Scientist: The target is the enamine deaminase RidA from Microbacteriaceae: MTTLTIGPDRQAIVTTLWTPFYESSGVPAAIRDGDVLRATGHTGEDEDLTFSADAAHQIRRTFVNLGGTLQEAGFAWADVVELRSFHVGLRDQAEALQAIADEFLGRPLPAWTAVGVPELWDEGSVVEMSCTAVRRGR

The starting binder is a nanobody: QVQLQESGGGLVQPGGSLRLSCAASGSLDNVLQVGWYRQVPGKERELVATIIFNGKTFFADSARGRFTISRGNAKNTVYLQMNNLKPEDTAVYYCWSVKAIFFRIQTWGQGTQVTVSS

Modelled complex:
């Protein structure tokens, strides 16, 4: 994992798994600005970098993958104040999405916008999430 | 981008071995991953083995312990060593590579038939 200082108290977070995307596109896994973390959209690939045909599995993997970036940046799920999620077939995912989100997020849930989209960046990807986290005083 | 060509398929008895080779028309140095899929008629393609950008390898449960994947000394070749072959391994095997630019761009070979018959 690499952190890049890009200004006073500001870092780009490039996790090991994010390295090829950063090298090719310049987009890091997250930007930390003081106590605020802004995570790039993460998708639901498995450790072998492929996407399951099972949408619930992708939902779980998306939480795991985004959680990995949070953890490596020194943030916890409890620090997440805003979640944005993008879904191919959102309504078919809705029950699984809520159930799996409850495993990672506490109540009250973060401010959350979930939208259906016709496609995501990667073929086979049906869930993508980004977030803002704040760890004030930690 | 690159073109992929498989070789090494054929007919083999159960318990036998085959080594599949994949030649790329150019370098595979900057790819996200390379690997092998297989397809049985009427079924979807399934991942058999892959090497990701950091050198880690992953295998389907059906292949783990029996197959190995490696890259050749030349930067444009990928091998799948298949040992202790079973009739269930009968399929068309495809070489496959993924480049990450803004999104994953996949390249597929034409496929090579592997037949395991008793």
């Amino acid at each position: 994992m690499t952190t890049l200082t890009i200004g006073p108290d500001r870092q780009a977070i490039v996790t090991t798994l994010w390295t090829p995307f950063y090298e090719s596109s310049g987009v890091p896994a997250a930007i930390r600005d003081g106590d605020v973390l802004r995570a790039t959209g993460h998708t639901g690939e498995d450790e072998d970098l492929t996407f399951s045909a099972d949408a619930a599995h992708q939902i779980r993997r998306t939480f795991v993958n985004l959680g990995g970036t949070l953890q490596e940046a020194g943030f916890a799920w409890a620090d997440v104040v805003e979640l944005r999620s993008f879904h191919v077939g959102l309504r078919d995912q809705a029950e699984a999405l809520q159930a799996i989100a409850d495993e990672f997020l506490g109540r009250p849930l973060p401010a959350w916008t979930a939208v259906g989209v016709p496609e995501l960046w990667d073929e086979g990807s049906v869930v993508e999430m980004s977030c803002t986290a704040v760890r004030r005083g930690r | 981008q690159v073109q992929l060509q498989e070789s090494g398929g054929g007919l083999v008895q159960p318990g036998g071995s085959l080594r599949l080779s994949c030649a790329a028309s150019g370098s595979l140095d900057n790819v996200l991953q390379v690997g092998w899929y297989r397809q049985v008629p009427g079924k979807e393609r399934e991942l058999v083995a892959t090497i990701i950008f950091n050198g880690k390898t992953f295998f389907a449960d059906s292949a783990r312990g029996r197959f190995t994947i490696s890259r050749g000394n030349a930067k444009n070749t990928v091998y799948l060593q298949m040992n202790n072959l079973k009739p269930e391994d009968t399929a068309v095997y495809y070489c496959w590579s993924v480049k990450a630019i803004f999104f994953r761009i996949q390249t597929w070979g034409q496929g090579t038939q592997v037949t395991v018959s008793s």

Numbering each chain sequentially, with no antibody scheme, how does it sit?

Colleague: The structures and binding changes here are all computed, not observed. The nanobody's L32, Q33, L47, I52, F53 and F58 cover the target's E47–L49 loop and a helical patch spanning T16 to F21. CDR3 lies against the target's F21, S24, S25 and W121, and its R104 forms salt bridges with target E45 and D122.

Scientist: The nanobody's I52, in CDR2, rests against target L49. Can I52S be regarded as beneficial?

Colleague: No, it is predicted to be detrimental, so we keep the start. No reliable pose emerges, but small, polar serine probably cannot cover a leucine as isoleucine does.

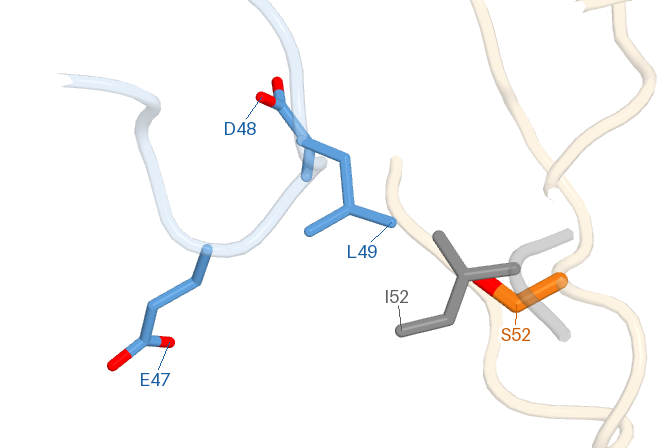
I52S overlaid on the earlier pose near target E47, D48 and L49, with the old side chain gray, the new one orange and target residues blue. The close-ups each come from a single predicted structure, whose polar contacts are dashed; only those that persist from model to model count as bonds in the text.

Scientist: The nanobody's N54, also in CDR2, has no stable contact. What does N54D do to binding?

Colleague: Nothing, by the prediction, and it is not kept. The pose is uncertain, though a residue without a partner may have little to lose.

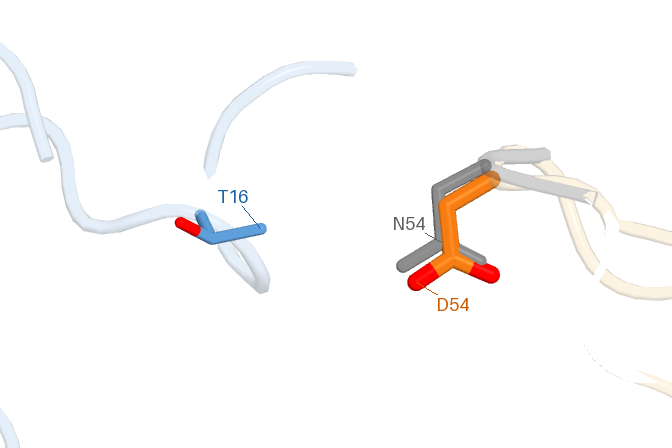
N54D near target T16.

Scientist: In CDR1, Q33 hydrogen-bonds to the backbone of target D48 and leans on L49. Should I expect Q33N to leave binding intact or change it?

Colleague: Expect a change for the better, and this becomes the working design. N33 keeps the hydrogen bond and gives up L49, while the nanobody's W96 now meets target T50. The shorter amide may let that target loop settle closer.

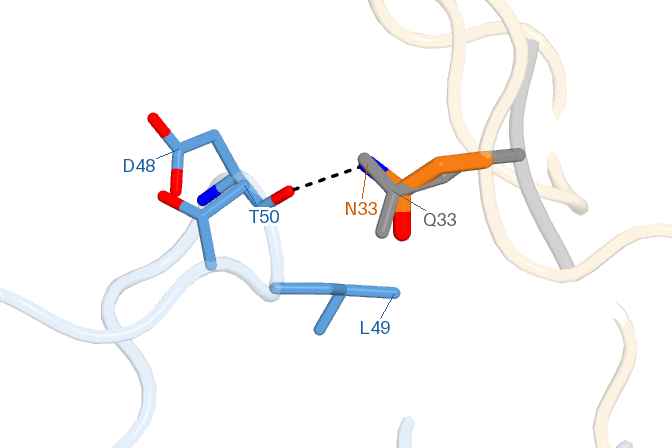
Q33N beside target D48, L49 and T50.

Scientist: Our I52 now touches target D48 as well as L49, and F103 in CDR3 lies against target W121. Is I52R+F103V beneficial?

Colleague: No, predicted binding is far worse, with no dependable pose. Arginine may fit poorly against the leucine, and valine offers tryptophan less surface, but the two swaps cannot be separated.

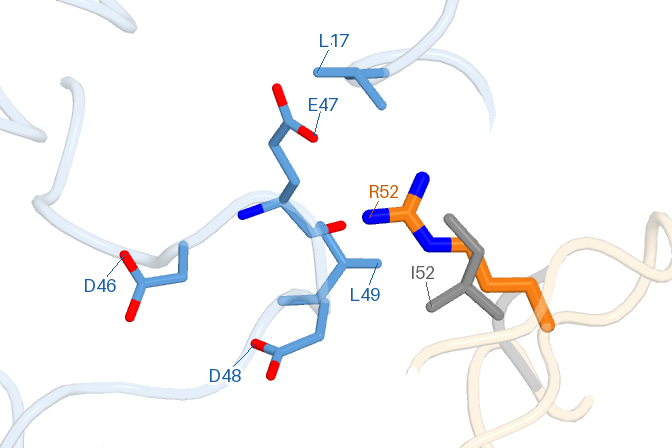
I52R overlaid on the earlier pose, near target L17 and D46 through L49.

Scientist: Take W96, at the base of CDR3, which contacts target T50. A verdict on W96Y?

Colleague: Decline, and a steep one in the model. The pose is unresolved. Tyrosine's smaller ring may fail to reach T50 or to support the nanobody's own loops.

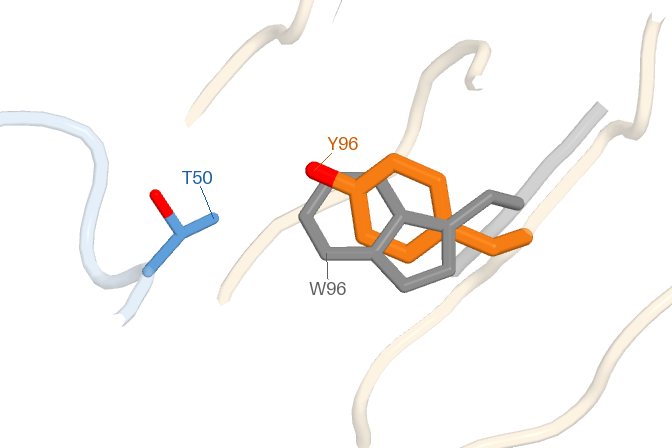
W96Y beside target T50.

Scientist: Our N33 bonds to the target's D48 backbone. Our R104 starts out touching target F21 and F51 and pairing with E45 and D122. Does N33I+R104L leave binding intact?

Colleague: It changes it, much for the worse in the prediction, and no trustworthy pose remains. These hydrocarbon side chains can supply neither the hydrogen bond nor the salt bridges, so either loss could be responsible.

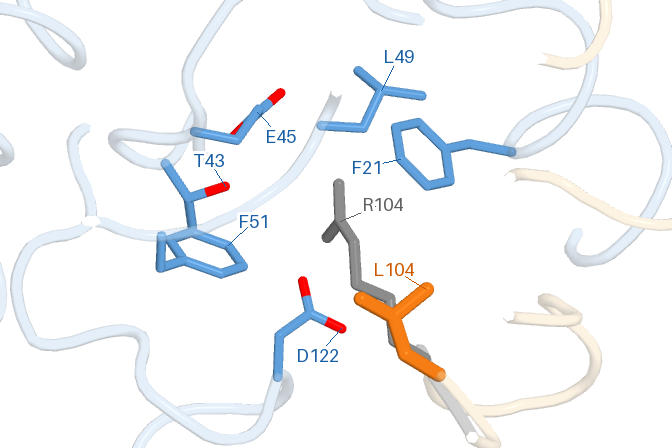
R104L among target F21, E45, F51 and D122.

Scientist: Our N54 still has no regular partner. Does N54D help now that N33 is present?

Colleague: No, it is predicted to be inconsequential, so N54 stays. The aspartate finds no steady partner either, which suggests this position lies outside the interface.

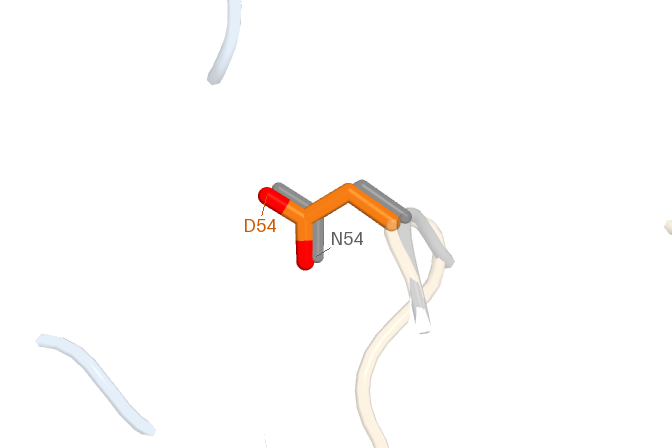
N54D, with no target residue close enough to draw.

Scientist: N33T+Q106R alters our link to the target's D48 backbone and a CDR3 glutamine that grazes target E123. How would you sum it up?

Colleague: A large predicted decline, without a credible pose. Threonine may be too short to make asparagine's hydrogen bond, but this design alone cannot assign the blame.

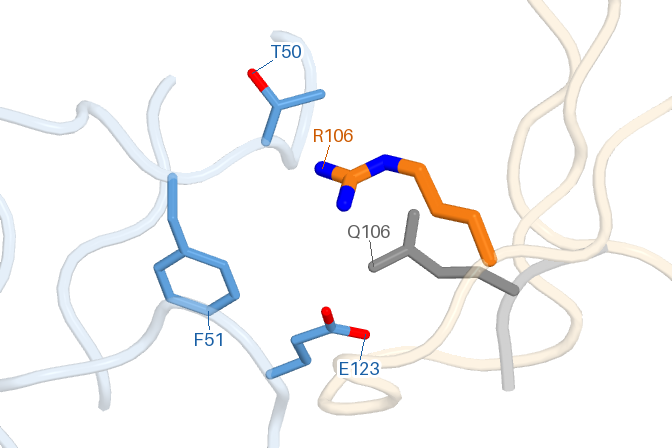
Q106R overlaid on the earlier pose, near target T50, F51 and E123.

Scientist: Back to our I52, against target D48 and L49. Would I52N preserve binding or change it?

Colleague: Change it, and the computed result is far worse. The model cannot place this design with confidence. Asparagine is near isoleucine in size, so along with I52S it suggests that this spot needs a nonpolar surface.

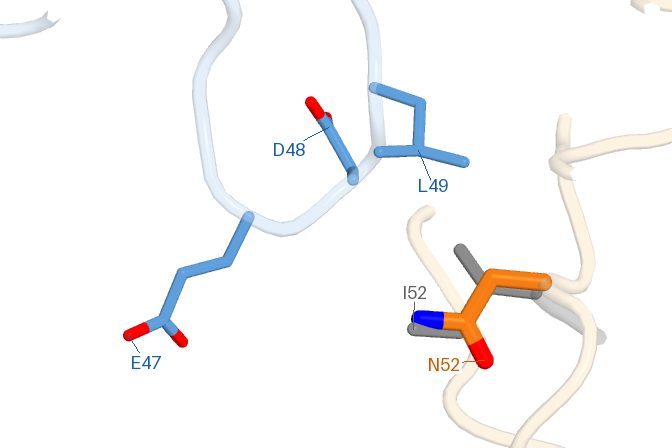
I52N near target E47, D48 and L49.

Scientist: I105 in CDR3 has no lasting contact with the target. Can I105T count as beneficial?

Colleague: No, predicted binding is about the same, and we keep I105. Threonine makes no lasting contact either, so the added polarity probably goes unnoticed.

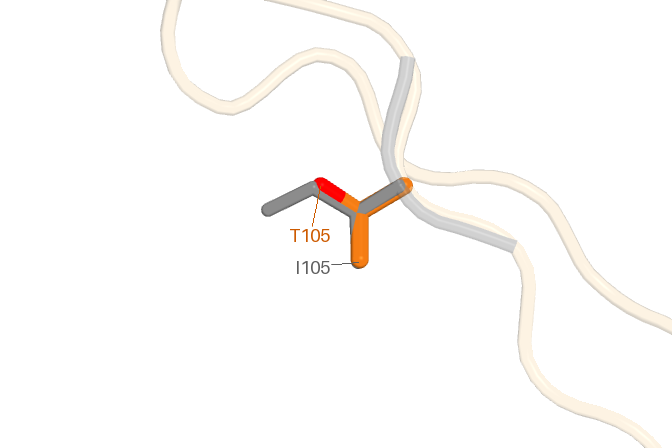
I105T, with no target residue within drawing range.

Scientist: In the working design, CDR3's I101 only brushes target S24. Your a verdict on I101D?

Colleague: Improvement, as modelled, and we carry it forward. D101 itself just grazes target F21 and S24. Our F102 gains contact with F21, and F103 gains a backbone hydrogen bond to W121, while L32 loses F21 and L49 and A100 loses F21. The benefit may come from CDR3 resettling, since aspartate makes no strong contact of its own.

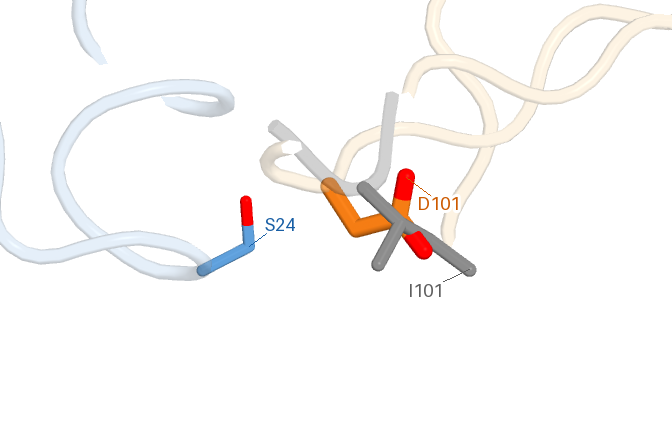
I101D beside target S24.

Scientist: Also in CDR3, K99 has no steady partner, while F103 rests on target W121 and bonds to it through the backbone. Should I expect K99E+F103H to change binding?

Colleague: Yes, for the better by the prediction, making this the working design. Neither new residue holds a stable contact. However, our F102 gains backbone hydrogen bonds to target S24 and W121, and L32 regains L49, though R104 leaves F21. The loop may be seating F102 better, but neither swap can be credited alone.

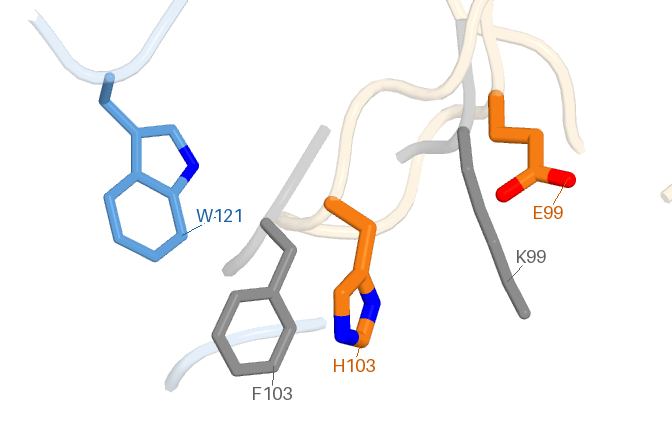
K99E+F103H, with target W121.

Scientist: Our Q106 now lies against target E123. Is Q106R by itself beneficial?

Colleague: No, it is inconsequential in the model, and is not adopted. R106 forms a salt bridge with E123, and the nanobody's T50 meets target D48. An exposed ion pair may barely repay the cost of displacing water. This also points to N33T as the trouble in N33T+Q106R, although the background differs.

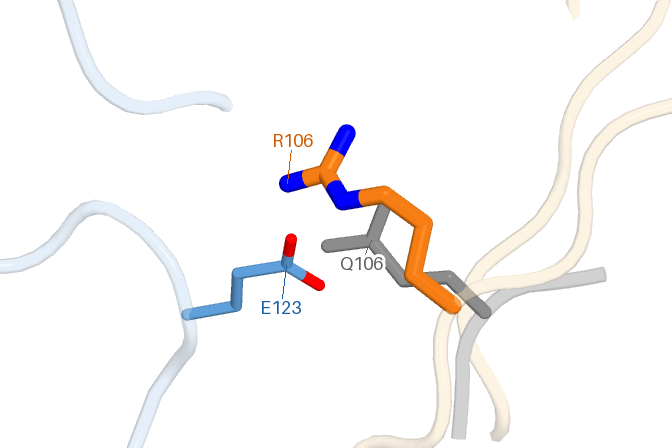
Q106R beside target E123.

Scientist: In CDR2, I52 covers target D48 and L49, and F53 covers L17, P20 and L49. Describe I52S+F53L.

Colleague: Decline, predicted to be severe, with no convincing pose. Both swaps shrink the nonpolar cover over L49. I52S was unfavorable alone in the starting design, so F53L's share is unclear.

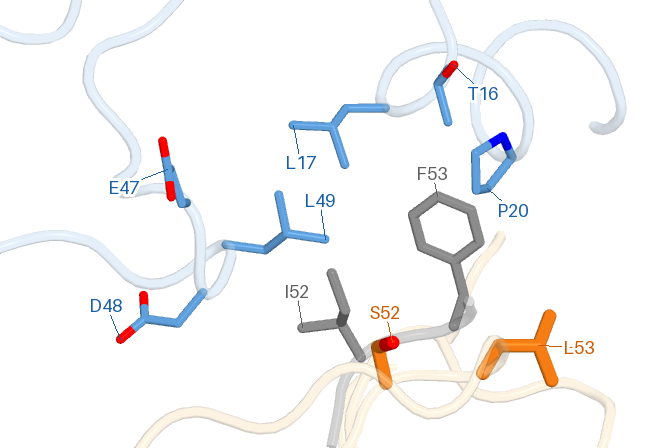
I52S+F53L overlaid on the earlier pose, near target L17, P20, D48 and L49.

Scientist: Our F53 has those same contacts, and A100 in CDR3 skims target P20 and S24. Does F53H+A100S leave binding intact?

Colleague: No, the model has it changing for the worse. H53 keeps only P20, S100 skims the same residues as alanine, and our F102 loses target F21. The more polar ring may suit the leucines poorly, though A100S could contribute.

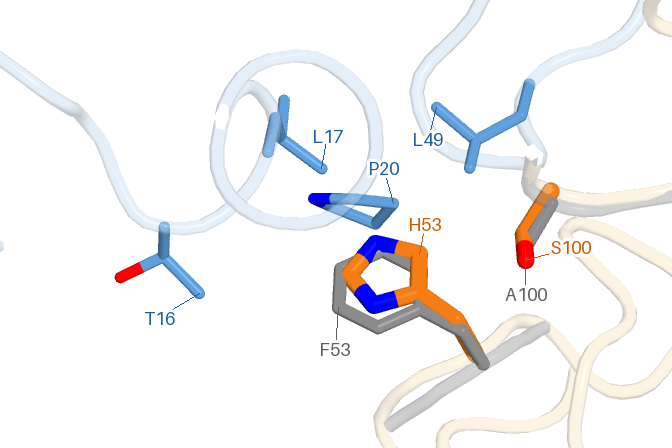
F53H+A100S near target T16, L17, P20 and L49.

Scientist: L32 in CDR1 sits against target P20 and L49. Would L32A be beneficial?

Colleague: No, it is expected to be detrimental. Alanine loses P20 and hardly reaches L49, probably leaving a gap between helix and loop.

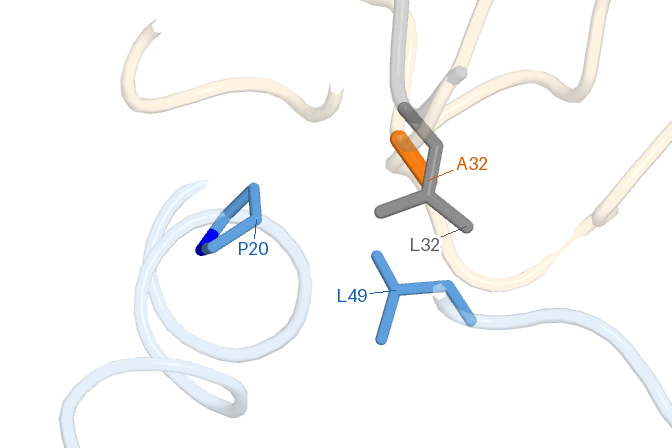
L32A beside target P20 and L49.

Scientist: Which design comes out best overall?

Colleague: Q33N+K99E+I101D+F103H, which is predicted to bind far better than the start, with moderate confidence in its interface: QVQLQESGGGLVQPGGSLRLSCAASGSLDNVLNVGWYRQVPGKERELVATIIFNGKTFFADSARGRFTISRGNAKNTVYLQMNNLKPEDTAVYYCWSVEADFHRIQTWGQGTQVTVSS

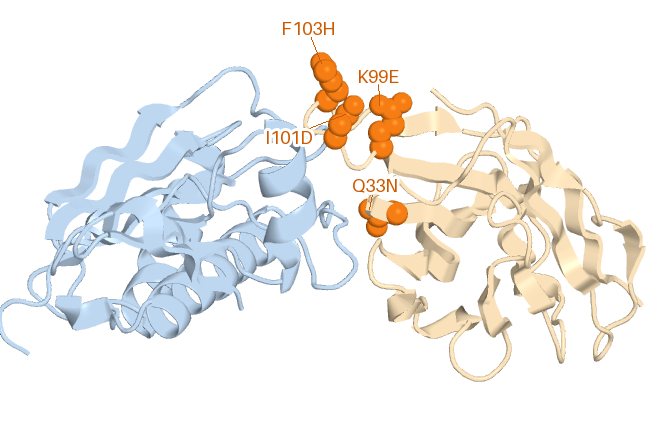
The final complex, with the target pale blue, the binder pale orange and side chains that differ from the start as orange spheres.

Scientist: So what does this target want from a binder?

Colleague: The predictions favor sizeable nonpolar side chains at nanobody positions 32, 52 and 53, covering target L49 and the nearby L17 and P20. They favor asparagine at 33, bonding to the target's D48 backbone, and tryptophan at 96, against target T50.

In CDR3, F102 spans target F21, S25 and W121 and makes backbone bonds to S24 and W121, an arrangement that appears with D101, E99 and H103 around it. Our R104 pairs with target D122, and F58 rests on target E47 and D48, though neither R104, F58 nor F102 is tested alone.

Avoid smaller or more polar residues over L49, and tyrosine at 96. Be wary of replacing N33 or R104. Expect little from swaps at the non-contacting 54 and 105, or from an extra salt bridge to target E123.